The target was a ParE-like toxin domain-containing protein, or possibly one domain of it, with this sequence: MEMRDFSVRQQVSPAVRRRAQQLFSAARTGKKVYRRLKLNGYLKIDVGPFWRILSKDNGHRWWLMDHETYNREIRR

The starting design was a 77-residue minibinder: MEKLNMTPEQREFLEEYLAVANKIVAKLGKEGYVEKVKKDERLFEAVDYMIEFLGLNYKTTEEKVKALEEAGKQLNQ

The predicted pose of the binder on its target:
């Protein structure tokens, strides 16, 4: 699976942005950085305590969001 | 608690966690915060994330919250 980039629609701290970019770089080397949700089969990546990167299309598109937004999105 | 040799990233995320947690503790008290963590999915997952990210291993929510508070006392001013 080729992970190129993620979209973000909120202000994010430098630490969160840096960690998200590091995780995407690690994924390009074959490291499994995501988990699949039992609820709906979506993929998620944890970025610190309060941020998540979510894919609803099996890794084609990724969206960095805060945890409150993530909790709503995984039920859509 | 023993001294943690936290990386800069661990310290940054611990600070991010504590900024949220301390605000809630100020409103609800420590025991109230623990009860909220047990019922609030965001806080429950945030606590679990931080325990694992710091390389700690605790069983109960009470122990995890206390451990994160103690780790916070080791941050520089």
């Amino acid at each position: 699976m080729e992970m190129r980039d993620f979209s973000v629609r909120q202000q994010v701290s430098p630490a969160v942005r840096r960690r998200a970019q590091q995780l995407f770089s690690a994924a390009r080397t074959g490291k499994k950085v995501y988990r699949r949700l039992k609820l709906n089969g979506y993929l998620k990546i944890d970025v610190g305590p309060f941020w998540r990167i979510l894919s609803k299309d099996n890794g084609h598109r990724w969206w960095l969001m805060d945890h409150e937004t993530y909790n709503r999105e995984i039920r859509r | 608690m023993e001294k943690l040799n936290m990386t800069p990233e661990q310290r940054e995320f611990l600070e991010e966690y504590l900024a949220v947690a301390n605000k809630i503790v100020a409103k609800l008290g420590k025991e109230g915060y623990v009860e909220k963590v047990k019922k609030d999915e965001r806080l429950f997952e945030a606590v679990d994330y931080m325990i694992e990210f710091l390389g700690l291993n605790y069983k109960t929510t009470e122990e995890k919250v206390k451990a994160l508070e103690e780790a916070g006392k080791q941050l520089n001013q």

The site centred on the target's Gly48, Pro49 and Phe50, a largely nonpolar patch flanked by Arg18 and Arg19 on one helix and His67 and Asn71 on another. The binder covered the patch with Phe13, Tyr17 and Val20 from helix 1 and Arg42, Ala46, Tyr49 and Met50 from helix 3, while its glutamates met the polar rim. All structures and binding effects described here were predicted by computation, and none was measured in a laboratory.

The first mutant combined V20G, E45V and A46V, and predicted binding was greatly reduced. Binder Val20 and Ala46 had rested on the central patch, and Glu45 had hydrogen-bonded to target His67. The mutant could not be placed reliably on the target, so there were no new contacts to compare, and no single mutation could be blamed.

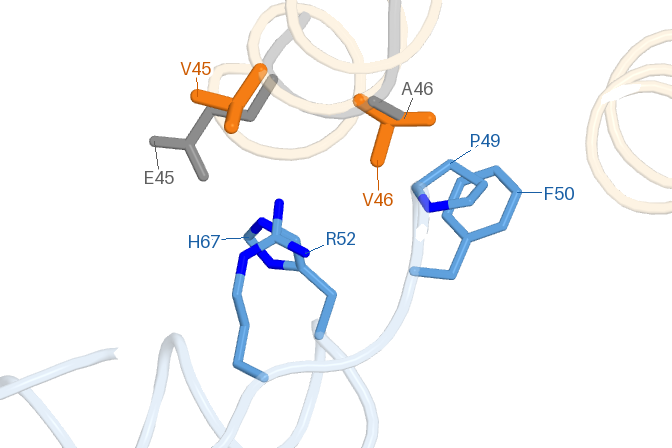
E45V and A46V, overlaid on the earlier pose, with old side chains gray, new ones orange, and target Pro49, Phe50, Arg52 and His67 blue. Dashes in these pictures mark polar contacts in a single prediction; the text counts only contacts that most of the models share.

V20A alone left predicted binding essentially unchanged. The smaller alanine still reached target Phe50, although binder Tyr17 lost its contact with that ring. The starting design remained the template, the best design so far and the parent of the next mutant.

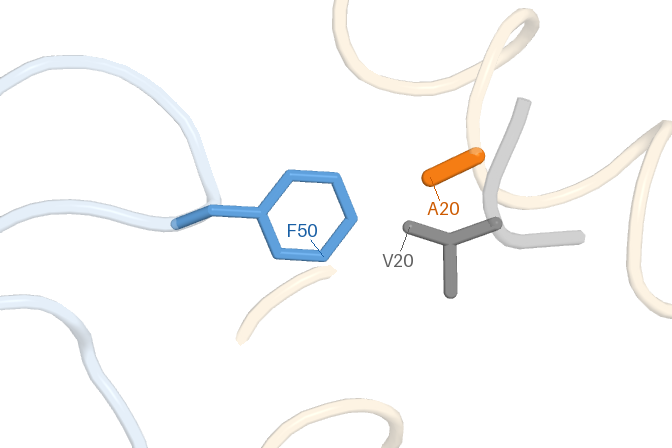
V20A beside target Phe50.

E9M, in helix 1, improved predicted binding and entered the template. Methionine gave up the salt bridge to target Arg19 but still lay against that residue, whose long hydrocarbon stem can suit a nonpolar partner. Binder Glu45 also gained a salt bridge to target Arg52, so part of the benefit may have been indirect.

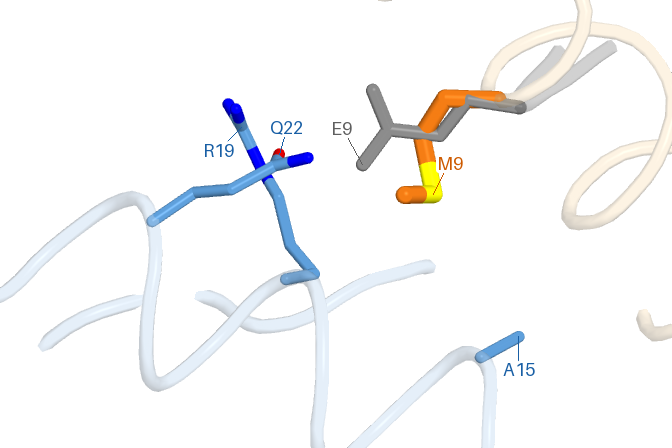
E9M with target Ala15, Arg19 and Gln22.

With F13V and E16N, the design ranked far lower. Binder Phe13 had spanned target Ala15, Val16, Arg19, Gly48 and Pro49, whereas valine only grazed the last two. Binder position 16 made marginal contact both before and after. Loss of the aromatic ring was therefore the likelier cause, though the mutations were not separated.

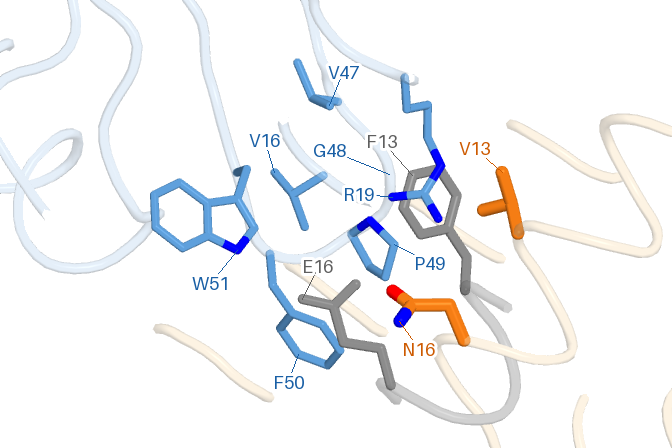
F13V and E16N near target Val16, Arg19, Gly48, Pro49 and Phe50.

Y17F was expected to hurt binding. The ring kept its contacts with target Pro49 and Phe50 without the hydroxyl, so the local contacts did not explain the result. Elsewhere, the salt bridge from binder Glu45 to target Arg52 disappeared, which may have contributed.

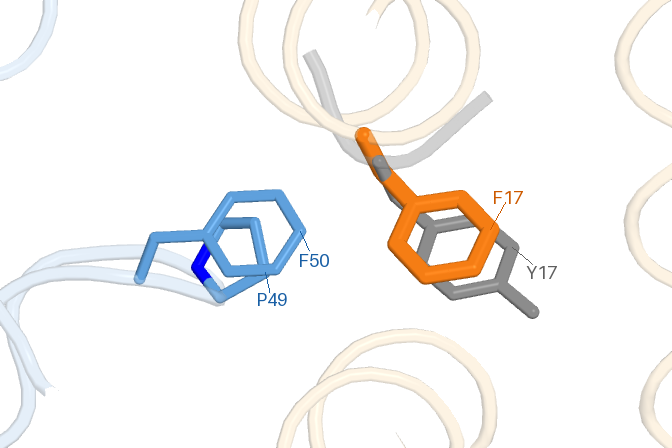
Y17F against target Pro49 and Phe50.

Y49F and E52K, both in helix 3, improved predicted binding and were carried forward. Binder Phe49 lost the tyrosine's hydrogen bond to the backbone of target Gly48, but kept its contacts with Asp46, Gly48 and Pro49 and added Val47. Binder position 52 had no lasting contact with either charge. A better fit of the ring along the target strand was plausible, but the gain belonged to the pair.

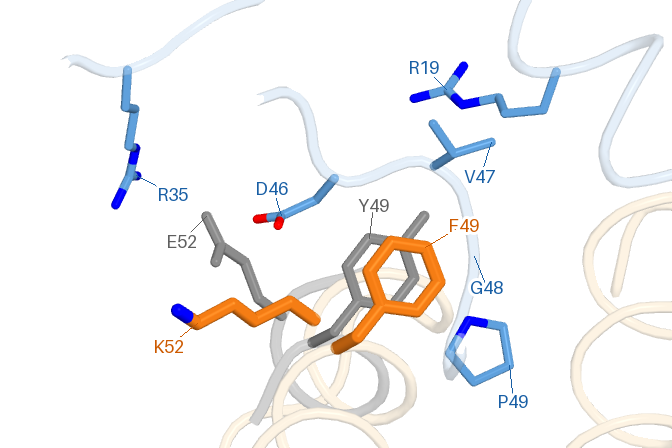
Y49F and E52K with target Arg19, Arg35 and Asp46 through Pro49.

A mutant carrying T7N and E41L ranked about level with the template and was not kept. Binder position 7, in a loop, made no sustained contact. At position 41, a salt bridge to target Arg75 gave way to glancing contacts with His67 and Asn71, suggesting that this bridge was dispensable.

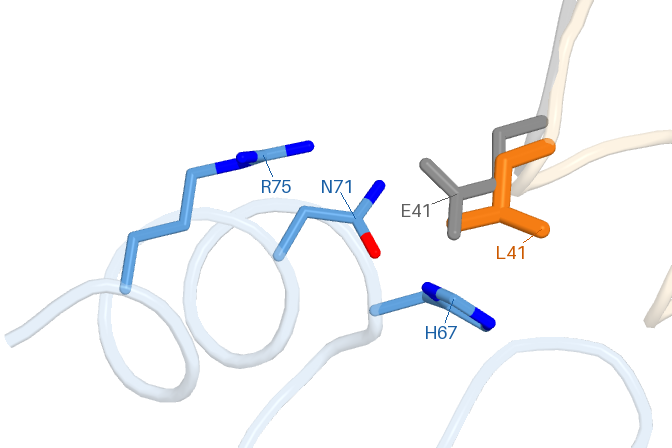
E41L near target His67, Asn71 and Arg75.

Pairing F13V with the reversion F49Y reduced predicted binding. Binder Val13 held on to target Arg19 and Gly48 but lost Ala15, Val16 and Pro49, and the restored tyrosine lost target Val47. New salt bridges from binder Glu12 and Glu16 to target Arg19 apparently did not make up for the smaller nonpolar footprint.

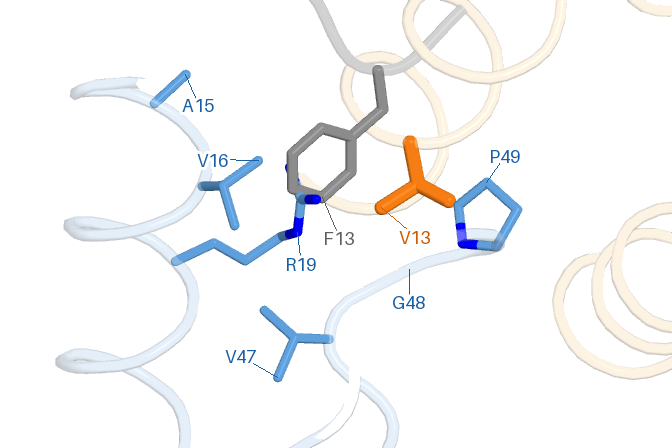
F13V with target Ala15, Val16, Arg19, Gly48 and Pro49.

F49K with F53Q ranked lower than the template. Binder Lys49 formed a salt bridge to target Asp46, but gave up the ring's contacts with Val47, Gly48 and Pro49 and brought positive charge close to target Lys44 and Arg52. Binder position 53 stayed peripheral. Lost packing and charge repulsion probably outweighed the new bridge.

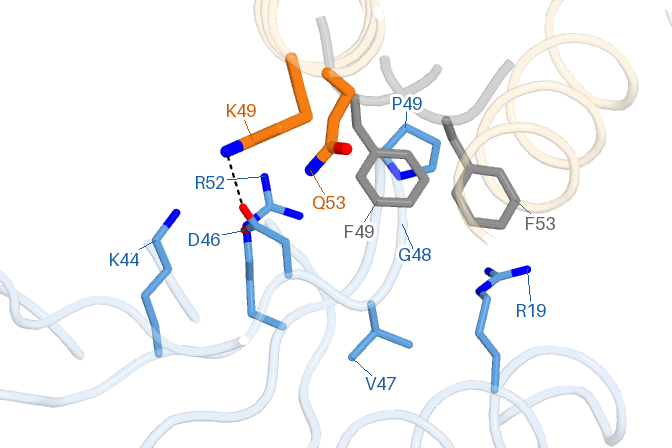
F49K and F53Q near target Arg19, Lys44, Asp46, Pro49 and Arg52.

V20W sharply reduced predicted binding. Tryptophan contacted target Phe50, as valine had, and no other contact change accounted for the drop. Since alanine had been tolerated here, the position seemed to have room for a small side chain but not for a bulky indole.

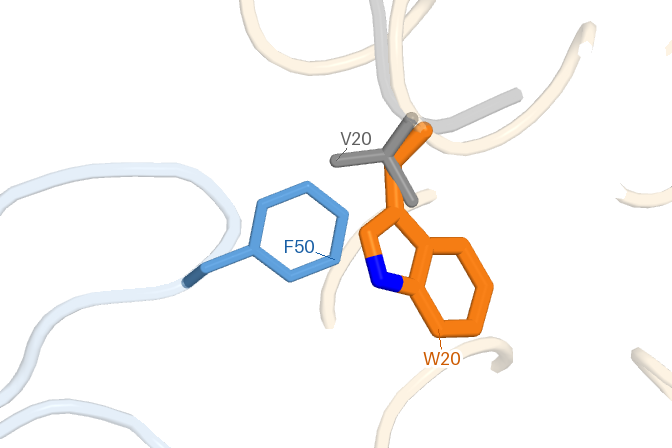
V20W beside target Phe50.

The combination of Q10T, I24V and E41L ranked higher and became the template. Binder Leu41 traded the salt bridge to target Arg75 for packing against His67, and binder Glu45 gained a salt bridge to target Lys44. Neither helix 1 mutation made persistent contact with the target. Because E41L had brought no gain alongside T7N, those two may have helped indirectly, but none of the three was tested alone.

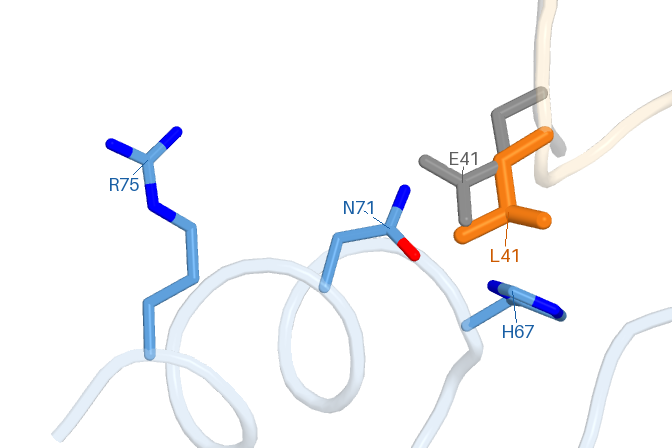
E41L with target His67, Asn71 and Arg75.

M9Q reduced predicted binding. Methionine had lain along target Arg18 and Arg19, while the similarly sized but polar glutamine only brushed Arg19. Binder Glu12 and Phe13 also lost target Ala15, and Phe13 lost Val16. With both glutamate and glutamine ranking below methionine, nonpolar character at position 9 appeared to help seat this end of helix 1.

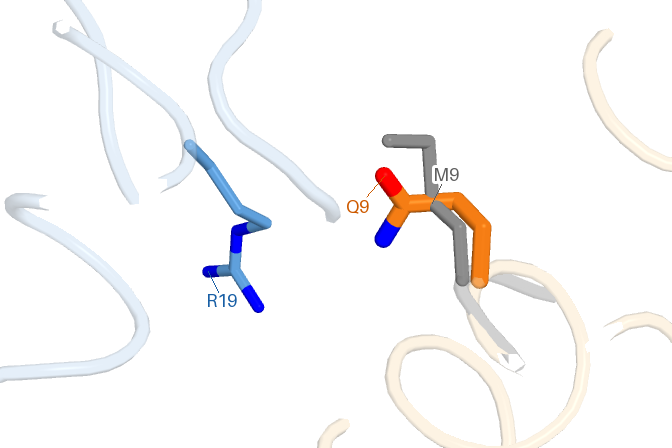
M9Q at target Arg19, with the old binder overlaid on the new pose.

K27R, R42S and K59E together were expected to hurt binding badly. Only position 42 was at the interface, where arginine had spanned target Phe50 and His67. Serine kept His67 and hydrogen-bonded to it and to Asn71, but no longer reached Phe50, and binder Leu41 came away from His67. The long side chain may have been worth more than the new hydrogen bonds, although the other mutations could have contributed.

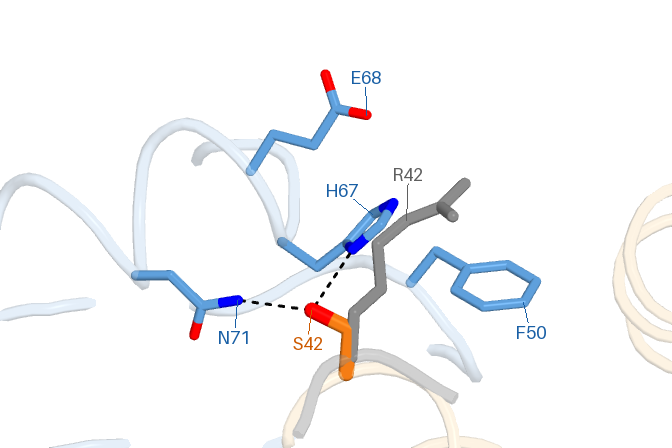
R42S among target Phe50, His67, Glu68 and Asn71.

E12D with L41I ranked far below the template. Binder Asp12 retained the contact with target Ala15, but Ile41 only skimmed His67 and Asn71, and binder Glu45 lost its bridge to target Lys44. Isoleucine branches nearer the backbone than leucine and may have fitted less well, though these modest shifts only partly explained so large a fall.

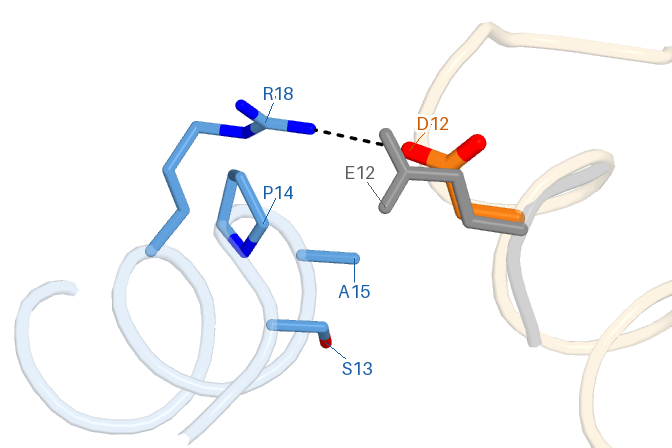
E12D near target Ser13, Pro14, Ala15 and Arg18.

In the mutant with L41F, E45K and F53I, predicted binding was strongly reduced. Binder Lys45 still touched target His67 but lost the hydrogen bond to it and the salt bridges to Lys44 and Arg52. Binder Phe41 contacted target His67 and Asn71, Ile53 made no regular contact, and helix 1 lost packing against target Ala15 and Arg18. The charge reversal was the most plausible cause, but it was not isolated.

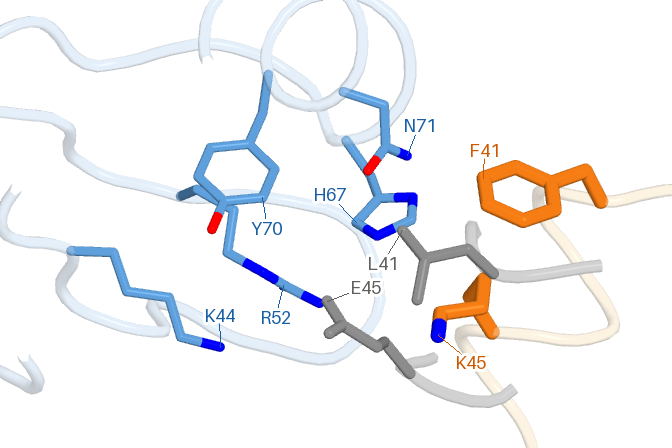
L41F and E45K with target Lys44, Arg52, His67 and Asn71.

F13W, E16R and A46L gave a mutant that ranked far lower. In the template, binder Phe13 and Ala46 sat on the central patch, while Glu16 lay against target Pro49 and Phe50 and hydrogen-bonded to Trp51. No dependable bound structure emerged for the mutant, so crowding by the larger side chains remained a conjecture.

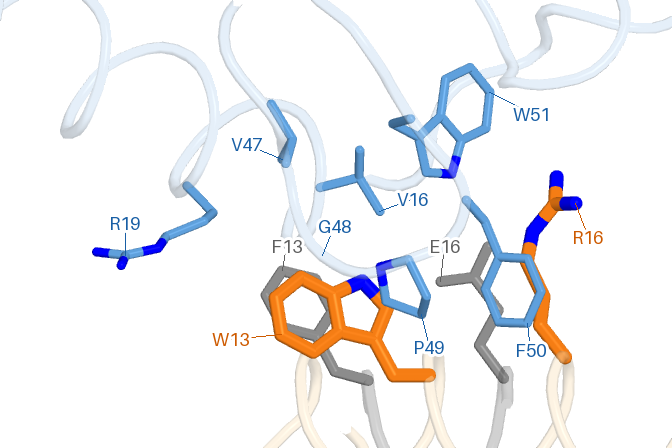
F13W and E16R near target Val16, Arg19, Pro49, Phe50 and Trp51.

The best design carried E9M, Q10T, I24V, E41L, Y49F and E52K. It ranked far higher than the starting design, and its interface was predicted with confidence.

Its sequence was: MEKLNMTPMTREFLEEYLAVANKVVAKLGKEGYVEKVKKDLRLFEAVDFMIKFLGLNYKTTEEKVKALEEAGKQLNQ

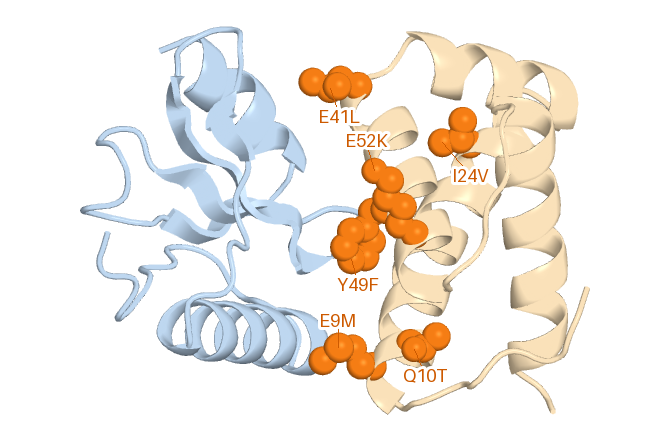
The final complex, with the target pale blue, the binder pale orange and side chains that differ from the start as orange spheres.

Overall, the predictions favored a close, mostly nonpolar cover over target Gly48, Pro49 and Phe50. On the binder, that meant phenylalanine at 13 and 49, tyrosine at 17 and a small residue at 20, supported by Glu16, Ala46 and Met50. At the rim, they favored binder Met9 along target Arg18 and Arg19, Glu12 against target Ala15, Leu41 and the long Arg42 at target His67, and an acidic Glu45 between target Lys44, Arg52 and His67.

Single mutations argued against a bulky residue at binder position 20, a polar one at 9 and removal of the hydroxyl at 17. Combined mutants argued, less directly, against shrinking Phe13 or Arg42, enlarging Ala46, pairing Asp12 with Ile41, or placing positive charge at 45 or 49. Extra salt bridges and hydrogen bonds generally did not rescue predicted binding once packing had been lost.